Substitutions in an antibody Fv against a bacterial peptidase M15A C-terminal domain-containing protein

Target sequence: MTGATANLSPALMAVLTELEQRMGFELRIDSGYRDPTHNEDVGGVEGSEHTHDPADAADVFCQRSITRFRMLHHLLAMGVRRIGIGKTFVHVGVSTSHPQDVCWTYDKGK

Starting Fv, numbered sequentially along each chain: VH: EVQLVESGGGLVQPGGSLRLSCAASGFDFTVYFLHWVRQAPGKGLEWVGLIRQATGSAIYDPKFQDRATISADNSKNTAYLQMNSLRAEDTAVYYCARNEDGYIAYWGQGTLVTVSS VL: DIQMTQSPSSLSASVGDRVTITCRASRDISIELNWYQQKPGKAPKVLIYYASTLAEGVPSRFSGSGSGTDYTLTISSLQPEDFATYYCLQDYSYPKTFGQGTKVEIK

Folding the sequences together gives this model.
């Protein structure tokens, strides 16, 4: 596991560690903990799981379609209840204070 | 191109030990897990275990766990399989293999280990 | 451990025949099944991953199907280069486990 791994919650780290074992490669974390100022600067929503301290979300690099399918398959099998789908990442969320059983996409300009 | 080259096979007496090497090239060595798979002459494929080169941790099939050690030297882009207390049934070709995005895709040509008096 | 039961263990077939090989897992493996071809003295080569996805460069006469515990490899019209041994592998959980293999022979 490489990248923005600092200050991730124990629950999130457990999920990401298990995901690595199932995927068979080291995950690249493109975004993890964001303080509120940093979160605003990158266009994040107020109260984002990323702004929890420690953070309850990570954006895992994922670009290829088949890798995305397998990653989603494993996240759902592990009981992850918050998943965001970007073109180049999957948001893995473990917050219990946000809506549960949700999967969303990130729209460009729409 | 992805290349995996096994070495260190040969003739070993029962009860002996052997260390096999898998030299890797053509990819970022610490990203993709490396597997060891063996095949006894005329028999099927058998998964031995894997190494996570970035952390040094390994996962084993339980039947090998007490006498096998899988490791890596990241400075040499090389993974190792150490086998101890060898028996005749450990006679096999030993393959090194690498994942491609969640499935084992790349294989070396293997190295033969013969356990015989 | 997940046991993989592959059948048949061997078969004899002619060029042009349709060949079907099956694997049964001892529990649900959620389409995490790969198929490999191995010729004598050679390393295995991936044919199909995730139950039905053809690996790059694999001829379209190969196809895979199945879900849950039951999976099938089909060769629609057997060619001379297809005489080999075929293995399934469950990639769902550790330890990873192979089927016993199916030897496809010319006759």
């Amino acid at each position: 596991m490489t990248g923005a791994t600092a200050n991730l919650s124990p629950a999130l780290m457990a999920v990401l560690t298990e995901l690595e074992q199932r995927m068979g490669f080291e995950l690249r974390i493109d975004s993890g903990y964001r303080d509120p100022t940093h979160n605003e600067d990158v266009g994040g929503v107020e109260g984002s799981e990323h702004t929890h301290d420690p953070a309850d979300a990570a954006d895992v690099f994922c670009q290829r379609s088949i890798t995305r399918f397998r990653m989603l398959h494993h996240l759902l099998a592990m009981g992850v209840r918050r998943i965001g789908i970007g073109k180049t990442f999957v948001h893995v969320g473990v917050s219990t204070s946000h809506p549960q059983d949700v999967c969303w996409t990130y729209d460009k300009g729409k | 191109e992805v290349q995996l080259v096994e070495s260190g096979g040969g003739l070993v007496q029962p009860g002996g030990s052997l260390r096999l090497s898998c030299a890797a090239s053509g990819f970022d060595f610490t990203v993709y897990f490396l597997h060891w798979v063996r095949q006894a002459p005329g028999k099927g494929l058998e998964w031995v275990g894997l190494i996570r080169q970035a952390t040094g941790s390994a996962i084993y099939d339980p039947k090998f766990q007490d006498r096998a050690t899988i490791s890596a030297d990241n400075s040499k882009n090389t993974a190792y399989l150490q086998m101890n207390s060898l028996r005749a049934e450990d006679t096999a070709v030993y393959y090194c293999a690498r994942n491609e995005d969640g499935y084992i895709a790349y294989w070396g040509q293997g190295t033969l280990v013969t356990v015989s008096s | 451990d997940i046991q993989m039961t592959q059948s048949p263990s061997s078969l004899s077939a002619s060029v042009g025949d349709r060949v079907t090989i099956t694997c049964r897992a001892s529990r649900d493996i959620s389409i995490e099944l790969n198929w490999y071809q191995q010729k004598p003295g050679k390393a295995p080569k991936v044919l199909i991953y995730y139950a039905s996805t053809l690996a790059e460069g694999v001829p379209s006469r190969f196809s895979g199907s199945g879900s849950g515990t039951d999976y099938t490899l089909t060769i629609s019209s057997l060619q001379p280069e297809d005489f080999a041994t075929y293995y399934c592998l469950q990639d769902y959980s550790y330890p990873k486990t192979f089927g016993q293999g199916t030897k496809v022979e010319i006759k």

Nothing here is measured: all structures and effects on binding are computed predictions.

1. Heavy-chain Asp101Tyr (CDR-H3) is paired with light-chain Glu32Asp (CDR-L1). Asp101 forms a salt bridge with target Arg64 and hydrogen-bonds to Thr67, while Glu32 bridges to target Arg70 and hydrogen-bonds to His73 and His74. The variant's affinity is estimated to be close to that of the starting design, which is kept. Tyr101 lies against target Arg64 and Ile66, with hydrogen bonds to Arg64 and, through its backbone, Arg70. The shorter Asp32 holds only His73. The ring's new contacts may offset the two lost salt bridges.

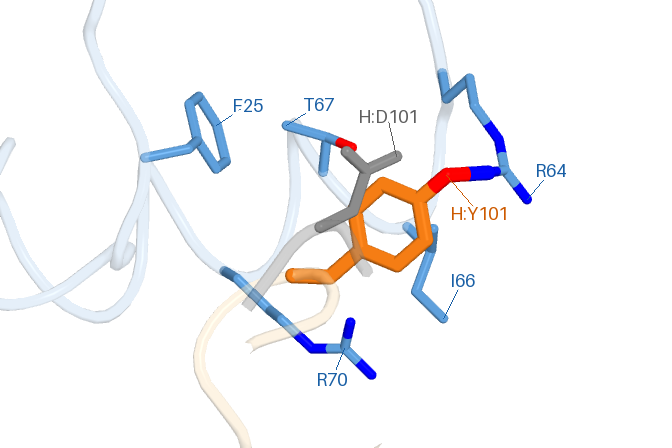
Heavy-chain Asp101Tyr, old side chain gray and new one orange, with target Phe25, Arg64, Ile66, Thr67 and Arg70 in blue. These views use one predicted model apiece and draw its polar contacts as dashes; the discussion ignores those that don't recur across predictions.

2. Light-chain Glu32Pro is combined with light-chain Tyr49Ile, a framework substitution. Glu32 engages target Arg70, His73 and His74, and Tyr49 rests against target Ile66. Predicted affinity goes up, making this the best design so far. Pro32 only grazes target His74, Ile49 only grazes Arg70, and heavy-chain Gly102 loses its backbone hydrogen bond to Arg70. These contacts do not explain the gain. Proline might stiffen CDR-L1, but neither substitution is tested alone.

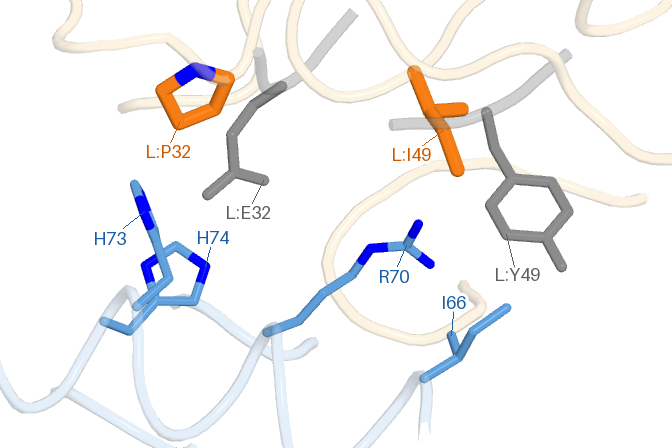
Light-chain Glu32Pro and Tyr49Ile with target Ile66, Arg70, His73 and His74.

3. Heavy-chain Glu100Thr and Tyr103Trp both fall in CDR-H3. Glu100 makes a salt bridge to target Arg64, and Tyr103 leans on target Arg70. Modelled binding stays put, and neither is kept. Thr100 brushes target Met23 and Phe25, while the larger Trp103 covers Ile66 as well as Arg70. Either the Glu100 bridge is dispensable or the added packing compensates for it.

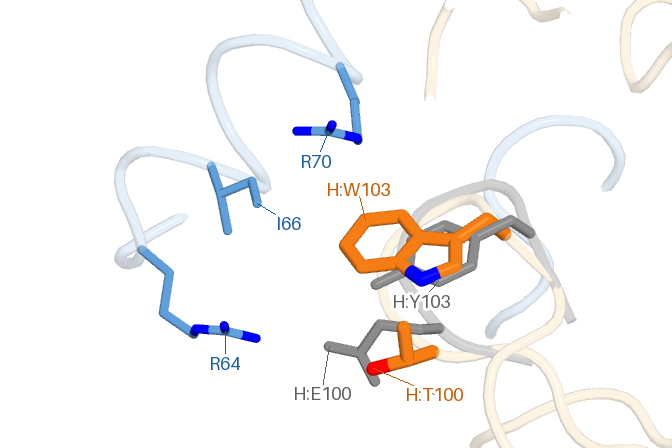
Heavy-chain Tyr103Trp and Glu100Thr with target Arg64, Ile66 and Arg70.

4. Heavy-chain Ala54Arg lengthens a CDR-H2 side chain that sits against target Glu26. Predicted binding resembles that of the best design so far, which stands. Arg54 contacts target Thr2 and Glu26, but heavy-chain Arg52 loses its salt bridges to Glu20 and Glu26. The two arginines appear to compete for one acidic patch, so the new contacts merely replace old ones.

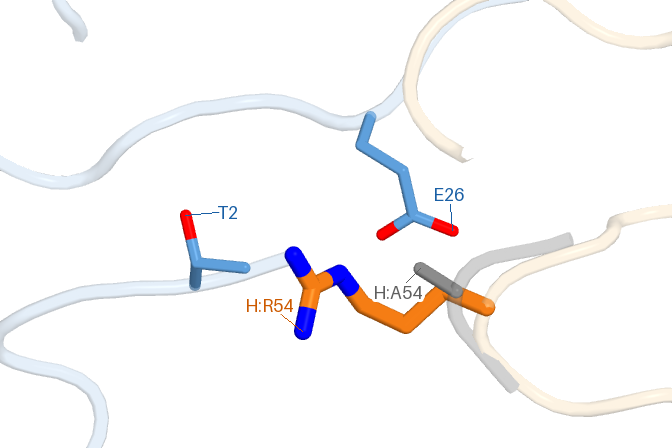
Heavy-chain Ala54Arg with target Thr2 and Glu26.

5. Heavy-chain Glu100Asp and Asp101Leu alter the two acids that bridge to target Arg64. Asp101 also touches target Phe25 and hydrogen-bonds to Thr67. The variant's affinity is estimated to be far lower than that of the best design so far, and it is dropped. No reliable complex emerges. Leucine can form neither of Asp101's polar bonds, and a shortened acid at position 100 may be unable to cover for it.

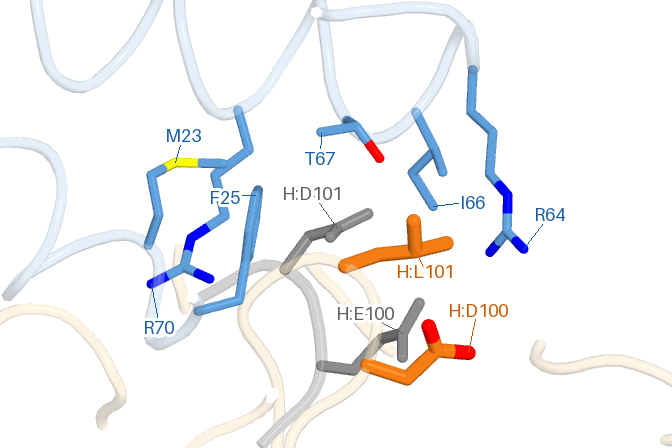
Heavy-chain Asp101Leu and Glu100Asp with target Met23, Phe25, Arg64, Ile66, Thr67 and Arg70.

6. Heavy-chain Tyr32Leu (CDR-H1) comes with heavy-chain Glu100Arg. Tyr32 lies against target Phe25, and Glu100 pairs with target Arg64. Predicted affinity falls steeply, and the pair is discarded. The variant cannot be placed on the target with confidence. Arg100 would put positive charge beside Arg64, plausibly a harsher change than the neutral threonine of variant 3, and losing the aromatic partner of Phe25 could also contribute.

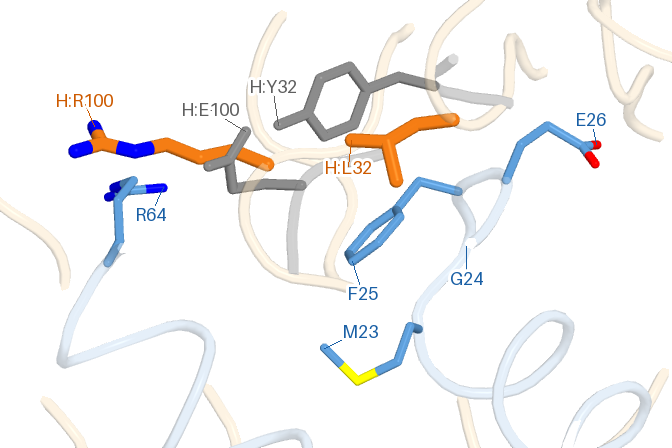
Heavy-chain Tyr32Leu and Glu100Arg, laid onto the earlier design's pose, with target Met23, Gly24, Phe25, Glu26 and Arg64.

7. Heavy-chain Gly102Ser (CDR-H3) is paired with light-chain Tyr94Asp (CDR-L3). Gly102 shares a backbone hydrogen bond with target Met23, and Tyr94 rests on target Gln21 and bonds to its backbone. Computed binding holds level, so the best design so far is unchanged. Ser102 keeps the Met23 bond and adds one to target His74, while light-chain Tyr50 switches its hydrogen bond from His74 to His73. Asp94 still bonds to Gln21. Polar contacts seem to be reshuffled with little net effect.

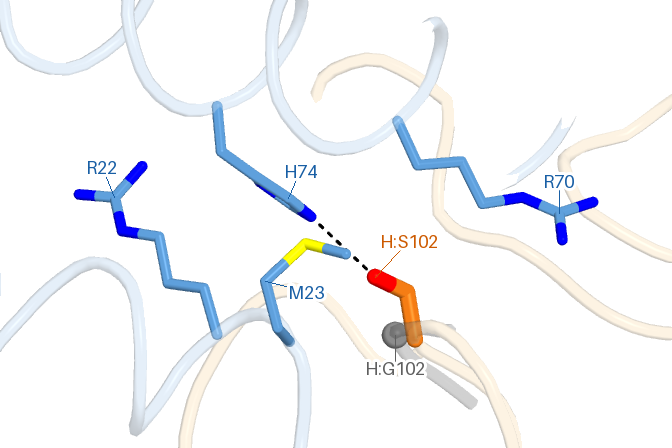
Heavy-chain Gly102Ser with target Arg22, Met23, Arg70 and His74.

8. Heavy-chain Val31Asp (CDR-H1) and Ala54Ser change two neighbours of target Glu26. Val31 bonds to it backbone to backbone, and Ala54 touches it. Predicted binding trails far behind that of the best design so far, and neither is retained. The binding mode is left uncertain. Repulsion between Asp31 and target Glu26 is a reasonable guess, though the serine may share responsibility.

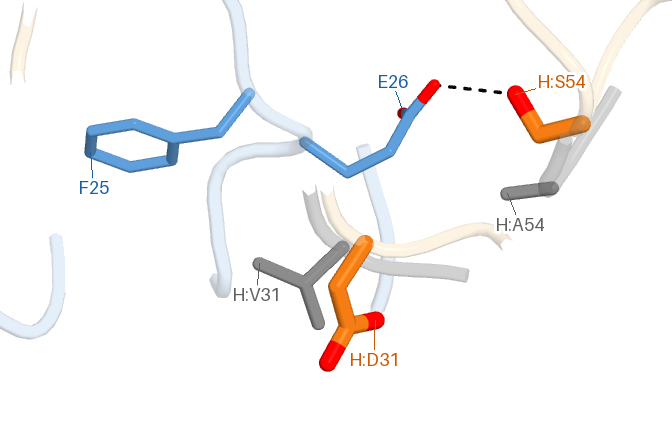
Heavy-chain Val31Asp and Ala54Ser with target Phe25 and Glu26.

9. Heavy-chain Asp101Tyr returns, with light-chain Tyr50Ile (CDR-L2). Asp101 contacts target Phe25, Arg64 and Thr67, while Tyr50 lies along target Arg70 and His74 and hydrogen-bonds to the latter. Affinity is estimated to be lower than that of the best design so far, and the variant is set aside. Tyr101 rests against target Arg64 and Thr67, and Ile50 against Phe69 and Arg70. Both positions trade polar bonds for packing alone, which probably suits these polar partners less well.

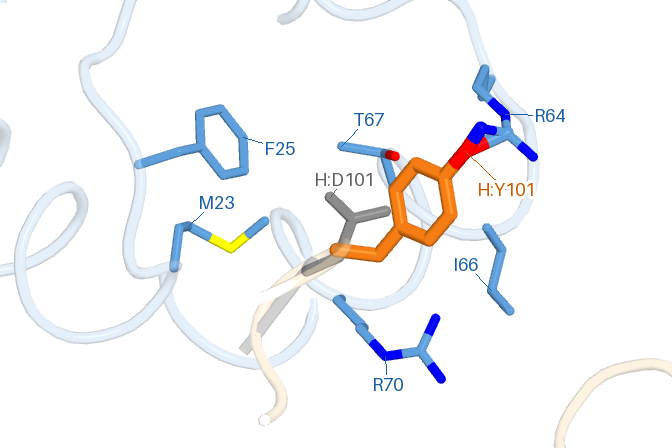
Heavy-chain Asp101Tyr with target Met23, Phe25, Arg64, Ile66, Thr67 and Arg70.

10. Light-chain Lys96Phe replaces a CDR-L3 residue that has no consistent contact with the target. Predicted affinity drops sharply, so lysine stays. No dependable bound structure is obtained, and direct contacts offer no explanation. This part of CDR-L3 typically faces the heavy chain, so a bulky ring might disturb the support for the binding loops.

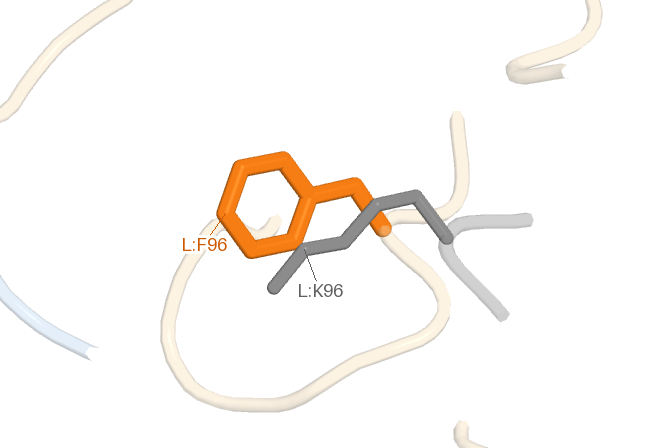
Light-chain Lys96Phe, with no target residue close enough to be drawn.

11. Light-chain Tyr92Arg changes another CDR-L3 residue without a steady target contact. Modelled binding goes up, and this becomes the best design so far. Arg92 sits near target Arg22, a like-charge pairing that would not ordinarily help. Elsewhere, heavy-chain Asp101 gains contact with target Met23 and Arg70, and light-chain Thr53 hydrogen-bonds to Arg70. The benefit may be indirect, through a small change in how the Fv sits.

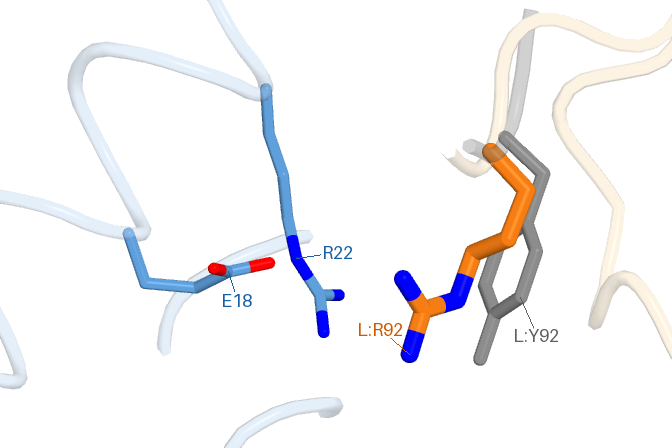
Light-chain Tyr92Arg with target Glu18 and Arg22.

12. Heavy-chain Asp101Tyr is now made alone. Asp101 touches target Met23 and Arg70, bridges to Arg64 and hydrogen-bonds to Thr67. Predicted binding falls well short of that of the best design so far, and aspartate is retained. The complex no longer has a trustworthy arrangement. A small acid seems to fit this site between two target arginines. Since tyrosine is tolerated in variant 1, its cost apparently depends on the surrounding sequence.

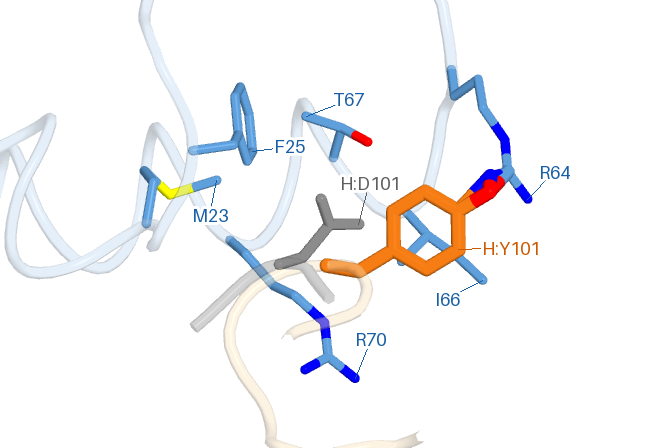
Heavy-chain Asp101Tyr with target Met23, Phe25, Arg64, Ile66, Thr67 and Arg70.

13. Light-chain Arg92Lys swaps one basic side chain for another at the position near target Arg22. Affinity is estimated to be close to that of the best design so far, which keeps its arginine. Lys92 makes only glancing contact with target Gln21. A long, flexible, positive side chain may be sufficient here, with no particular need for arginine's guanidinium group.

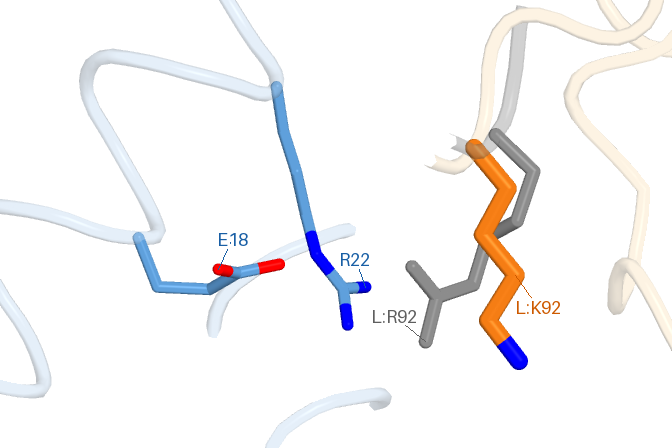
Light-chain Arg92Lys with target Glu18 and Arg22.

14. Heavy-chain Arg52His (CDR-H2) is combined with light-chain Tyr50Asp. Arg52 bridges to target Glu20 and Glu26, while Tyr50 spreads over target Arg70, His73 and His74 and hydrogen-bonds to His74. Predicted affinity is far down, and both are rejected. The variant's position on the target is unresolved. Histidine is shorter and mostly uncharged, and aspartate lacks the ring's broad surface, so two separate anchors are probably weakened at once.

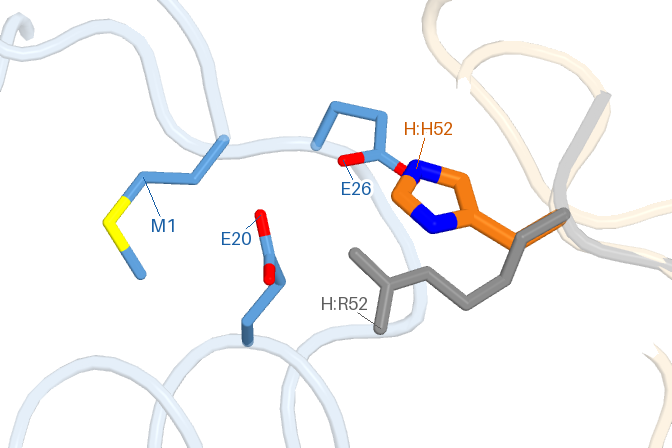
Heavy-chain Arg52His, laid onto the earlier design's pose, with target Met1, Glu20 and Glu26.

15. Heavy-chain Ala54Arg is tried with light-chain Ser30Glu (CDR-L1). Ala54 sits against target Glu26, and Ser30 skims target His73. Computed binding rises, giving a new best design so far. Arg54 bridges to target Glu26, touches Thr2 and bonds to the Met1 backbone. Heavy-chain Arg52 again loses both salt bridges, and Asp101 leaves target Arg70. Glu30 bridges to target Arg22 and makes a backbone hydrogen bond to His73, while light-chain Arg92 now rests against Arg22. The new acid may ease the repulsion between these two arginines. Ala54Arg alone is neutral in variant 4, which hints at a role for Glu30, but the background differs and the credit cannot be divided.

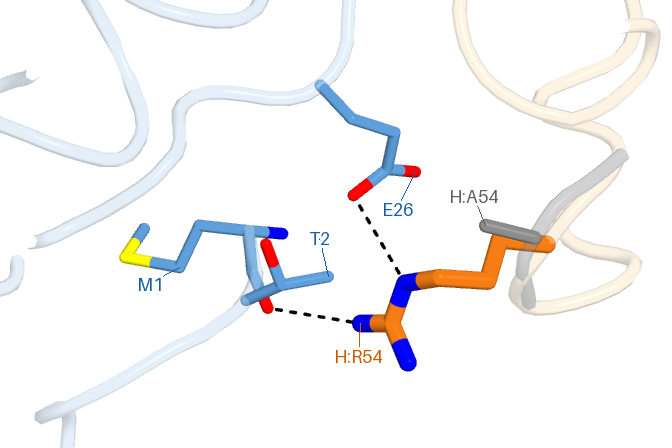
Heavy-chain Ala54Arg with target Met1, Thr2 and Glu26.

16. Heavy-chain Val31Gly and Arg54Ser shrink two side chains. Val31 has its backbone bond to target Glu26, and Arg54 engages target Met1, Thr2 and Glu26. Predicted binding lags far behind that of the best design so far, and the variant is not kept. Gly31 preserves the backbone bond, Ser54 hydrogen-bonds to Glu26, and heavy-chain Arg52 regains both salt bridges. However, Arg54's contacts vanish at target Met1 and Thr2, as do those of heavy-chain Asp101 with Met23, light-chain Thr53 with Arg70 and light-chain Arg92 with Arg22. Glycine may loosen CDR-H1, but this variant and variant 8 both combine loss of Val31 with Ser54, so either could be responsible.

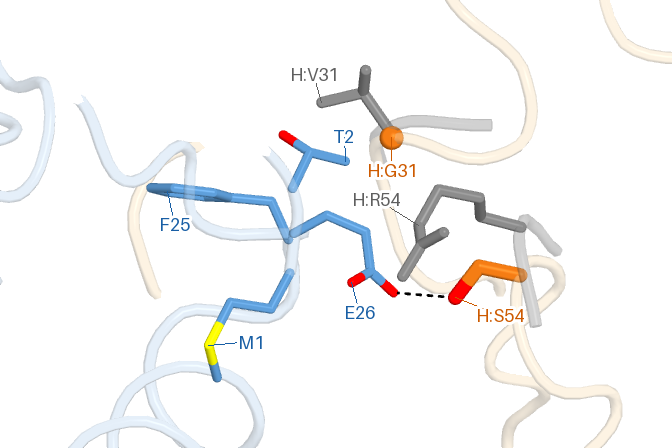
Heavy-chain Arg54Ser and Val31Gly with target Met1, Thr2, Phe25 and Glu26.

The overall best is variant 15, carrying heavy-chain Ala54Arg and light-chain Ser30Glu, Glu32Pro, Tyr49Ile and Tyr92Arg. Its interface is modelled with confidence, and its predicted binding is far better than that of the starting design.

Final Fv: VH: EVQLVESGGGLVQPGGSLRLSCAASGFDFTVYFLHWVRQAPGKGLEWVGLIRQRTGSAIYDPKFQDRATISADNSKNTAYLQMNSLRAEDTAVYYCARNEDGYIAYWGQGTLVTVSS VL: DIQMTQSPSSLSASVGDRVTITCRASRDIEIPLNWYQQKPGKAPKVLIIYASTLAEGVPSRFSGSGSGTDYTLTISSLQPEDFATYYCLQDRSYPKTFGQGTKVEIK

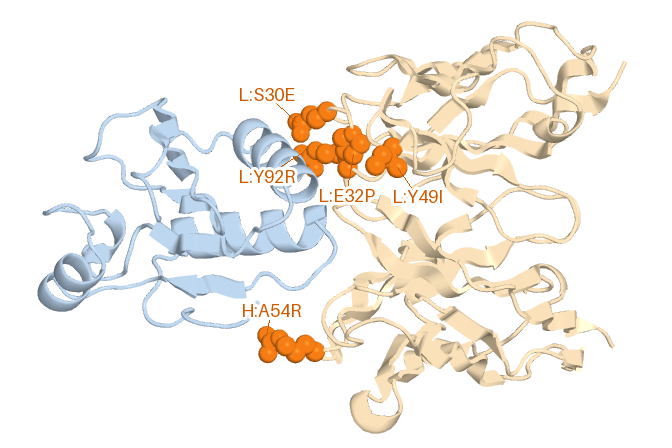
The final complex, with the target pale blue, the binder pale orange and side chains that differ from the start as orange spheres.

The predictions favor a binder that grips target Met23 to Glu26 through backbone hydrogen bonds from heavy-chain Val31, Phe33 and Gly102, with the rings of Tyr32 and Phe33 against target Phe25. Target Glu26 is best met by a CDR-H2 arginine, at heavy-chain position 52 or 54. Target Arg64 and Thr67 favor a small acid at heavy-chain 101, with Glu100 as a more replaceable partner.

In the light chain, the predictions favor Tyr50 against target Arg70 and His74, Thr53 bonding to Arg70, and a hydrogen-bonding residue at 94 for target Gln21. Near target Arg22, they favor a basic residue at 92, joined in the best design by an acid at 30. Pro32 and Ile49 are favored as a pair despite their sparse contacts.

The clearest changes to avoid, each predicted to weaken binding greatly on its own, are heavy-chain Asp101Tyr in the improved background and light-chain Lys96Phe. Paired substitutions also caution against positive charge at heavy-chain 100, replacing heavy-chain Val31 while introducing Ser54, and removing the ring of heavy-chain Tyr32 or light-chain Tyr50.